Designing a nanobody against a gene transfer agent family protein

The target was a gene transfer agent family protein from Hyphomicrobiales.

Target sequence: MARGETTFDWADGEYTFALPLGQVEELQEKVGCGPYSLLRRLQDGTWQQSDIRETLRLGLIGGGQVKPVEAMRLVRAYVDERPLLENVPAATAVILAALVTPENEPQPGGGEAEEATTESPSPTSEASPPPSV

Starting nanobody, numbered sequentially along the chain: QVQLVESGGGLVQAGGSLRLSCAASGSISNIDRMGWYRQAPGKQRELVATILAGIIKEYADSVKGRFTISRDNAKNTVYLQMNSLKPEDTAVYYCRHKDVLSLRGEQYWGQGTQVTVSS

Predicted complex (target, then binder):
Amino acid sequence: MARGETTFDWADGEYTFALPLGQVEELQEKVGCGPYSLLRRLQDGTWQQSDIRETLRLGLIGGGQVKPVEAMRLVRAYVDERPLLENVPAATAVILAALVTPENEPQPGGGEAEEATTESPSPTSEASPPPSV
Amino acid sequence: QVQLVESGGGLVQAGGSLRLSCAASGSISNIDRMGWYRQAPGKQRELVATILAGIIKEYADSVKGRFTISRDNAKNTVYLQMNSLKPEDTAVYYCRHKDVLSLRGEQYWGQGTQVTVSS
Repeated sequence: MARGETTFDWADGEYTFALPLGQVEELQEKVGCGPYSLLRRLQDGTWQQSDIRETLRLGLIGGGQVKPVEAMRLVRAYVDERPLLENVPAATAVILAALVTPENEPQPGGGEAEEATTESPSPTSEASPPPSV
Repeated sequence: QVQLVESGGGLVQAGGSLRLSCAASGSISNIDRMGWYRQAPGKQRELVATILAGIIKEYADSVKGRFTISRDNAKNTVYLQMNSLKPEDTAVYYCRHKDVLSLRGEQYWGQGTQVTVSS
């Protein structure tokens, strides 16, 4: 759950995606940049087709439910044969799951707390909870 | 830079339902974490549910199976469908927006909407 996995409806069913270290290393090699730069490409529209396809392919493999041959079949059918913008949100979610801590993880008192802002009440009783990261 | 307006709170009998809305305006990112927190009197504000990038949903254990978060990207509005409400759900519910790519970690909160569940 907290190890960069995410599960959502994609293609013809529900799939679990993850980018463990081995998949991150291969992804970086395939797309020529690190995952944060890849996320930026997906945001600003400078992505290339392989940025989308390799993120989803390696995410399927890293999720542990899909063998490499089947991952290739799925991305051929549901990425390569589909309008490219269709899969930008899914690729973005896979990268984000690898980069961002889930909100549900415990937030020790020493972690990043919710930042106080002046736009709304952020009661000082927050000195506790999500003392929030 | 982001303004959040909650609506949909009110008084409801235990076992009933409410749907909260949070309309966001301003500089809204498509890759943000939006969600709901609640605070009962004398208690700490606690997470209820979040949705990251419109897809990745998280729920507090106490509301799983009863509450559903969703987002309408066209309206920049996040909803919280609350079913099977219990008196313990009584609280002020706050909407929060956080741009997950912001280096400063800035977040924005709504003014809150009261939910009261009577037994």

Every structure and binding effect described here was predicted by computation rather than measured.

1. With the changes I31V/L52V, predicted binding to the target dropped sharply. Binder I31, in CDR1, had rested against target Q43 and L96, and binder L52, in CDR2, against the same L96. The variant could not be placed reliably on the target. Shortening both side chains may have left that helical leucine poorly covered, although the two effects could not be separated. The starting design remained the parent sequence.

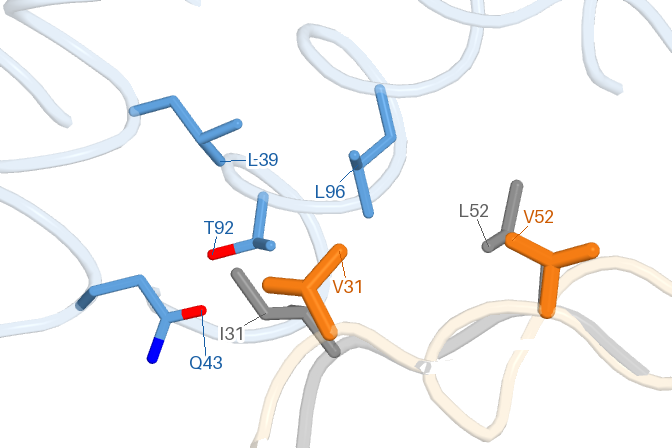
I31V/L52V laid onto the earlier design's pose, with old side chains gray, new ones orange, and target L39, Q43, T92 and L96 blue. Throughout, dashed lines are the polar contacts of just the one model drawn; the text goes by what most predictions agree on, which may be fewer bonds.

2. Introduced into the parent sequence, I56F produced a large loss in predicted binding. Binder I56, in CDR2, had lain against T6 on a target strand and A93 on a target helix. No dependable binding mode emerged with phenylalanine, perhaps because its rigid ring was too bulky for that space. The change was discarded.

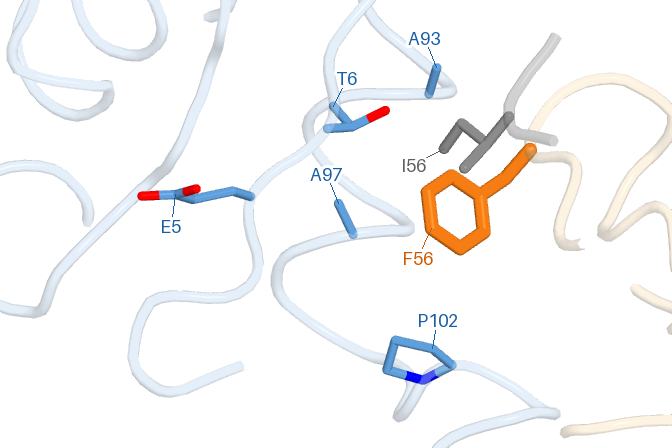
Binder I56F with target E5, T6, A93, A97 and P102.

3. Next to the parent sequence, the S29N/A53I variant was predicted to bind worse. Binder S29, in CDR1, had made no lasting contact, and A53, in CDR2, had only grazed target L96. The variant's placement was uncertain. Crowding by the branched isoleucine was a plausible cause, but this step did not isolate it. Neither change was kept.

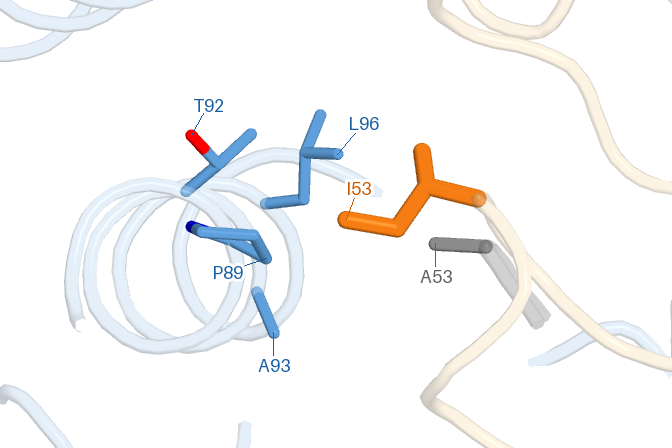
Binder A53I with target P89, T92, A93 and L96.

4. Given Q107N, computed binding stayed about level. Binder Q107, in CDR3, had no regular partner on the target, while the asparagine brushed target E119, E126 and A127 in a shifted pose. Such glancing contacts from a polar amide apparently added little, and the parent sequence was retained.

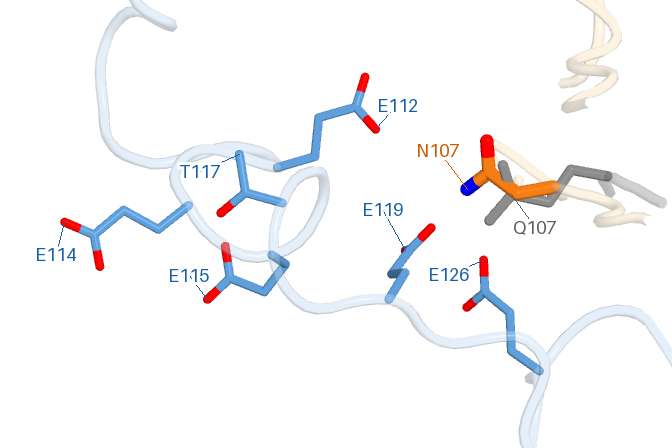
Binder Q107N with target E112, E114, E115, T117, E119 and E126.

5. In the parent sequence, I28V/R104S produced a gain in predicted binding. Neither binder position, 28 in CDR1 or 104 in CDR3, touched the target consistently before or after. The nanobody did shift, however, and its E58 gained a hydrogen bond to the backbone of target N104. The benefit may therefore have been indirect, and it could not be assigned to either change alone. Both were carried forward.

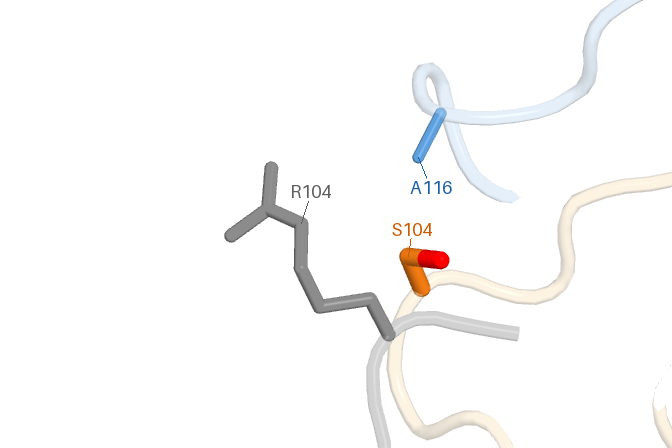
Binder R104S with target A116.

6. Compared with this new parent sequence, the A53G variant was predicted to bind better. Glycine, like alanine, only skimmed target L96. As the pose moved, binder Y37 lost its packing against target E103, and binder Y59 lost a backbone hydrogen bond to target N104, so the contacts did not explain the gain. Removing the methyl group may have relieved crowding or let CDR2 adopt a more favorable backbone shape. A53G joined the parent sequence.

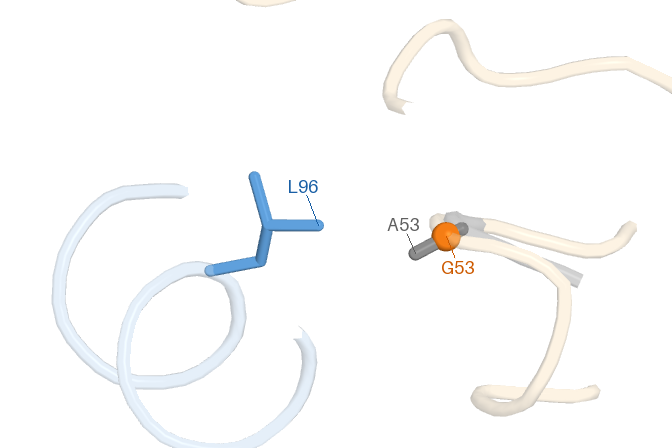
Binder A53G with target L96.

7. With L101M/G105I, both in CDR3, modelled binding fell steeply. Binder L101 had sat against target Y36 and L39, and in an altered pose methionine kept both and also reached target R40. Binder position 105 went from no stable contact to a faint one with target P130. These added contacts did not account for the loss. Methionine's greater flexibility or a loop stiffened by the loss of glycine could have been responsible. The pair was dropped.

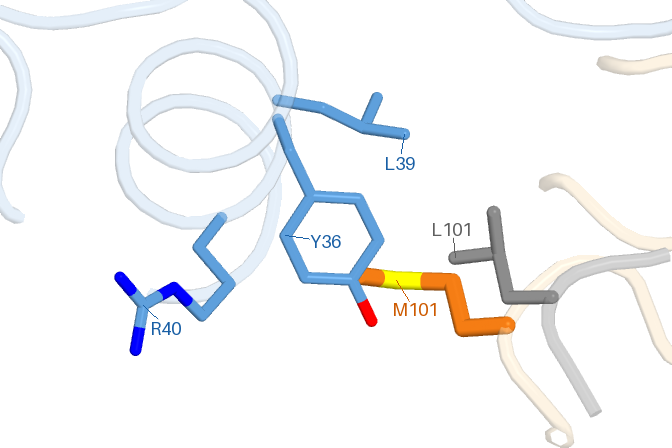
Binder L101M with target Y36, L39 and R40, the old binder laid onto the new pose.

8. Introducing I31Y/S104Q produced a large loss in expected binding. The tyrosine kept isoleucine's contacts with target Q43 and L96 and added target T92, while binder position 104 still had no settled partner. The pose shifted, suggesting that the larger, more polar ring fitted between the target's helical residues only at some cost, though a contribution from S104Q could not be excluded. The parent sequence stood.

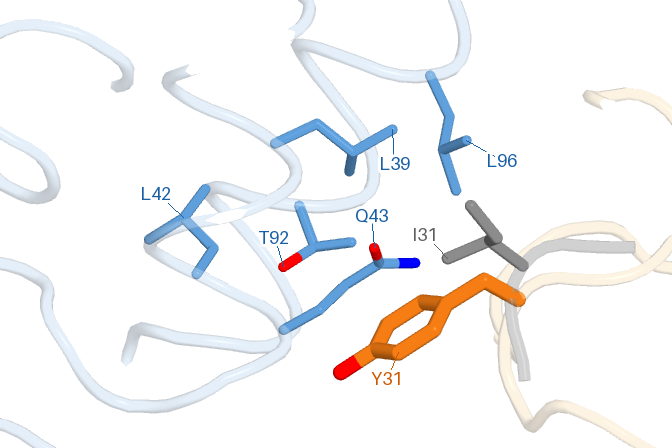
Binder I31Y with target L39, L42, Q43, T92 and L96.

9. Relative to the parent sequence, the L52I/S104R variant was predicted to bind far worse. Binder L52 had nestled against target L96 and V100, whereas binder S104 had no persistent contact. The variant yielded no trustworthy pose. Isoleucine branches closer to the backbone than leucine and may have fitted this nonpolar patch poorly, but S104R also reversed part of step 5, leaving the cause open. Neither change was adopted.

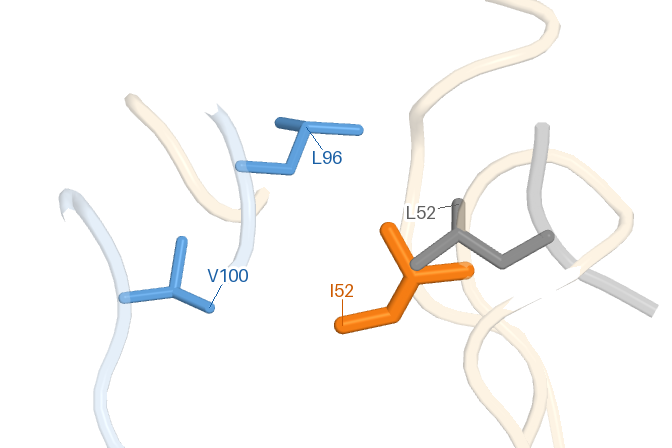
Binder L52I with target L96 and V100.

10. Given I55L, predicted binding rose. Binder I55, in CDR2, had covered target F8, P89 and A93, a hydrophobic patch formed by a strand and a helix. Leucine held all of these and reached target A90, and in the adjusted pose binder I56 gained contact with target L96. Moving the branch point outward probably matched this surface more closely without adding volume. I55L was carried forward.

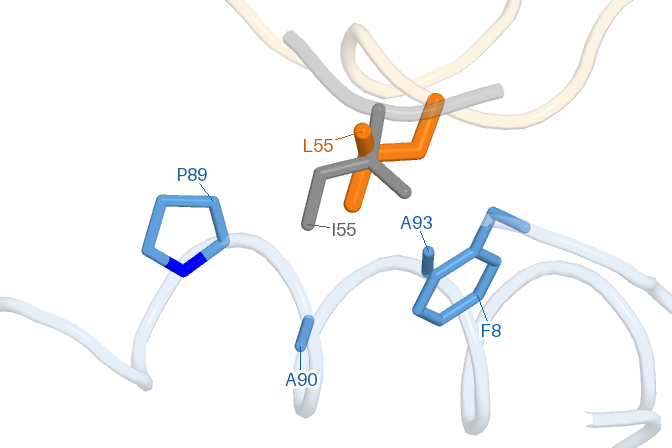
Binder I55L with target F8, P89, A90 and A93.

11. Placed in the updated parent sequence, G53K/S104R produced a large loss in computed binding. Binder G53 had lightly touched target L96, binder S104 had no firm contact, and the variant could not be positioned with confidence. A long, charged lysine would plausibly be unwelcome beside that leucine, although the restored arginine again confounded the comparison. Both changes were set aside.

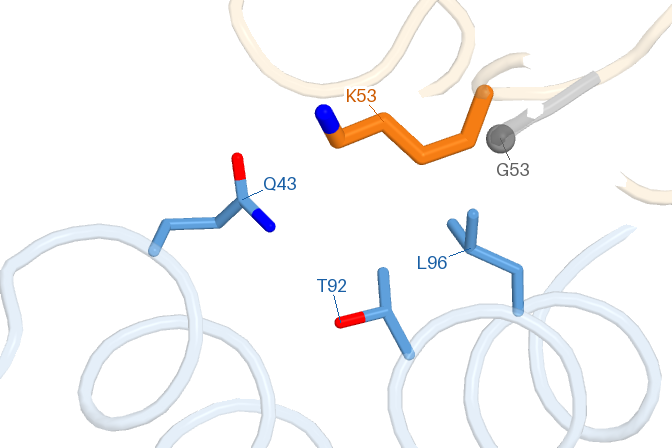
Binder G53K laid onto the earlier design's pose, with target Q43, T92 and L96.

12. Beside the parent sequence, the G53P variant was expected to bind far worse. Glycine had made only marginal contact with target L96, yet with proline no reliable complex was obtained. Proline both adds bulk and restricts the backbone, and either could have distorted the loop carrying binder L52, L55 and I56. Glycine was retained.

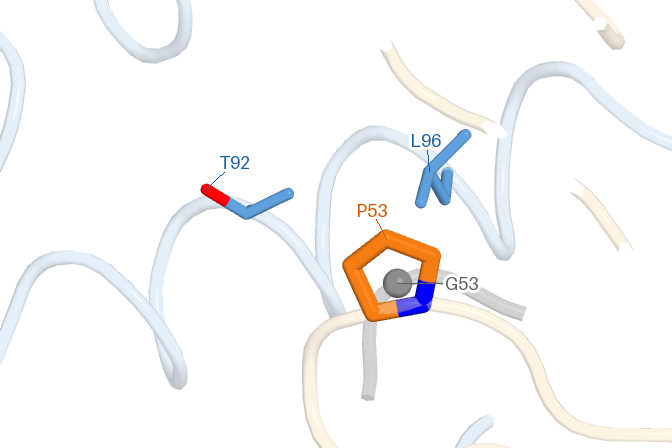
Binder G53P with target T92 and L96.

13. With G53L, predicted binding dropped heavily. In place of glycine's faint contact with target L96, leucine pressed against target T92 and A93, and binder V100 met target L96 as the nanobody moved. Meanwhile, binder R33 lost its hydrogen bond to the backbone of target T101, and target E103 lost both its hydrogen bond with binder Y37 and its packing with binder L47. The new helix contacts seemed to come at the expense of the hold on the target loop. The change was rejected.

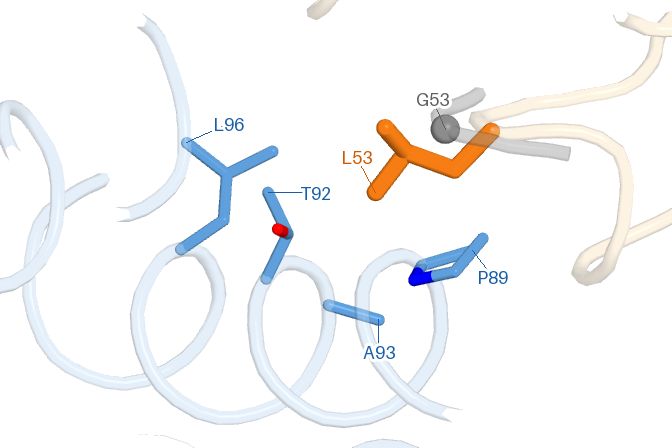
Binder G53L with target P89, T92, A93 and L96.

14. Added to the parent sequence, I56F/Q107A produced a large loss in modelled binding. Binder I56 by now lay along target A93, L96 and A97, while binder Q107 just reached target E114. The variant had no well-defined placement. Because I56F alone had behaved similarly in step 2, the aromatic ring was the likelier cause. The parent sequence was unchanged.

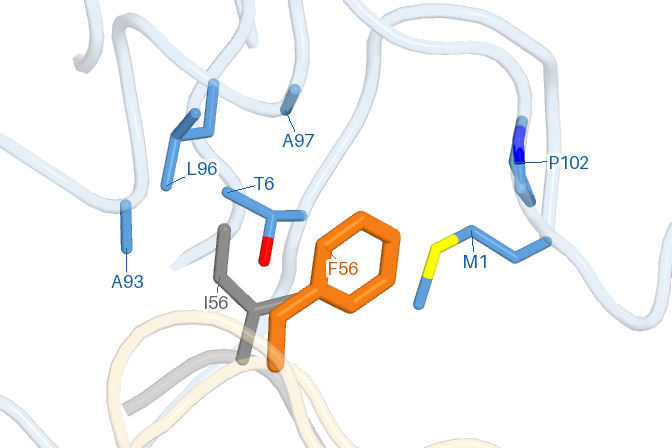
Binder I56F with target M1, T6, A93, L96, A97 and P102.

15. Against the parent sequence, the S29D/I56D variant was predicted to bind far worse. In a shifted pose, binder D29 formed a hydrogen bond to target Q43, which serine had only brushed. Binder D56 formed one to target T6 but gave up isoleucine's packing against target A93, L96 and A97. The new bonds probably could not repay the lost nonpolar contact and the cost of stripping water from a carboxylate, though neither change was tested alone. Both were discarded.

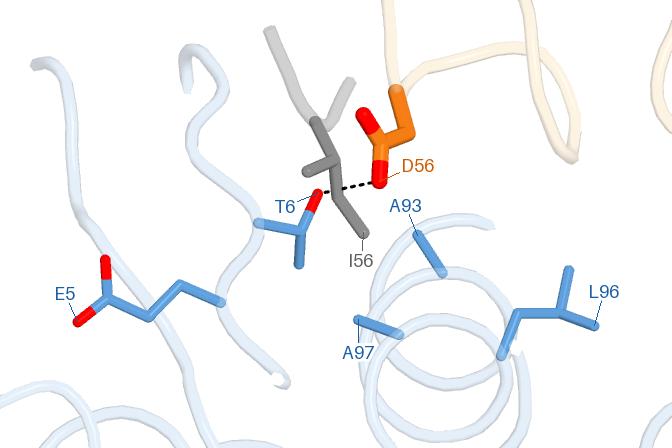
Binder I56D with target E5, T6, A93, L96 and A97.

16. Given E58I, computed binding dropped. Binder E58, in CDR2, had lain against target P102 and E103 and formed hydrogen bonds to the backbone of target E103 and N104. Isoleucine kept only the packing against E103, and as the pose moved, binder L47 parted from target N104. A hydrocarbon side chain cannot accept hydrogen bonds, which probably explained the loss. Glutamate was retained.

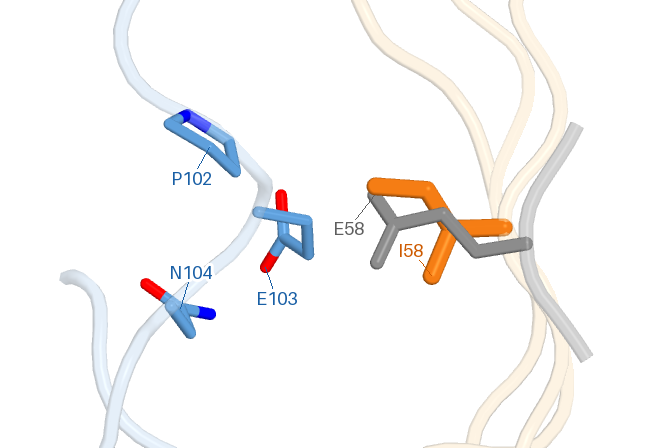
Binder E58I with target P102, E103 and N104.

The best design was the one reached in step 10, carrying I28V/A53G/I55L/R104S. It was predicted to bind far better than the starting nanobody, although its interface was modelled with only moderate confidence.

Final sequence: QVQLVESGGGLVQAGGSLRLSCAASGSVSNIDRMGWYRQAPGKQRELVATILGGLIKEYADSVKGRFTISRDNAKNTVYLQMNSLKPEDTAVYYCRHKDVLSLSGEQYWGQGTQVTVSS

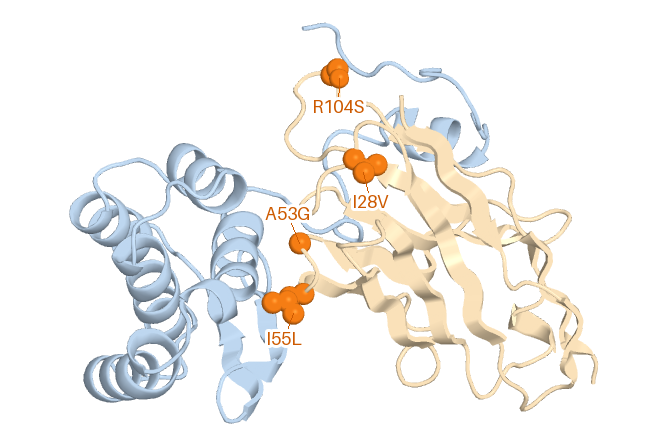
The whole final complex, with the target pale blue, the binder pale orange and the side chains that differ from the start as orange spheres.

The predictions favored a binder that engaged two kinds of target surface. The first was largely helical and nonpolar, and it suited medium-sized aliphatic side chains. Binder L55 covered target F8, P89, A90 and A93, where leucine outperformed isoleucine. Binder I31, L52 and I56 surrounded target L96, and binder L101 rested on target Y36 and L39.

The second was the target loop from T101 to N104, which suited charged and polar partners. Target E103 formed salt bridges with binder R33 and R96 and a hydrogen bond with binder Y37, with binder L47 and T50 packed alongside. Binder R33 and E58 also made hydrogen bonds to the loop's backbone. Of these binder residues only E58 was varied, and glutamate was preferred to isoleucine.

The predictions also favored glycine at binder position 53 and, as a pair, binder V28 and S104. They argued against bulk or proline at 53 and phenylalanine at 56. Less directly, since the evidence came from paired changes, they disfavored aspartate at 56 and the substitutions tried at 31, 52 and 101. Added contacts were no guarantee of better predicted binding, particularly when they displaced the aliphatic packing or loosened the hold on the target loop.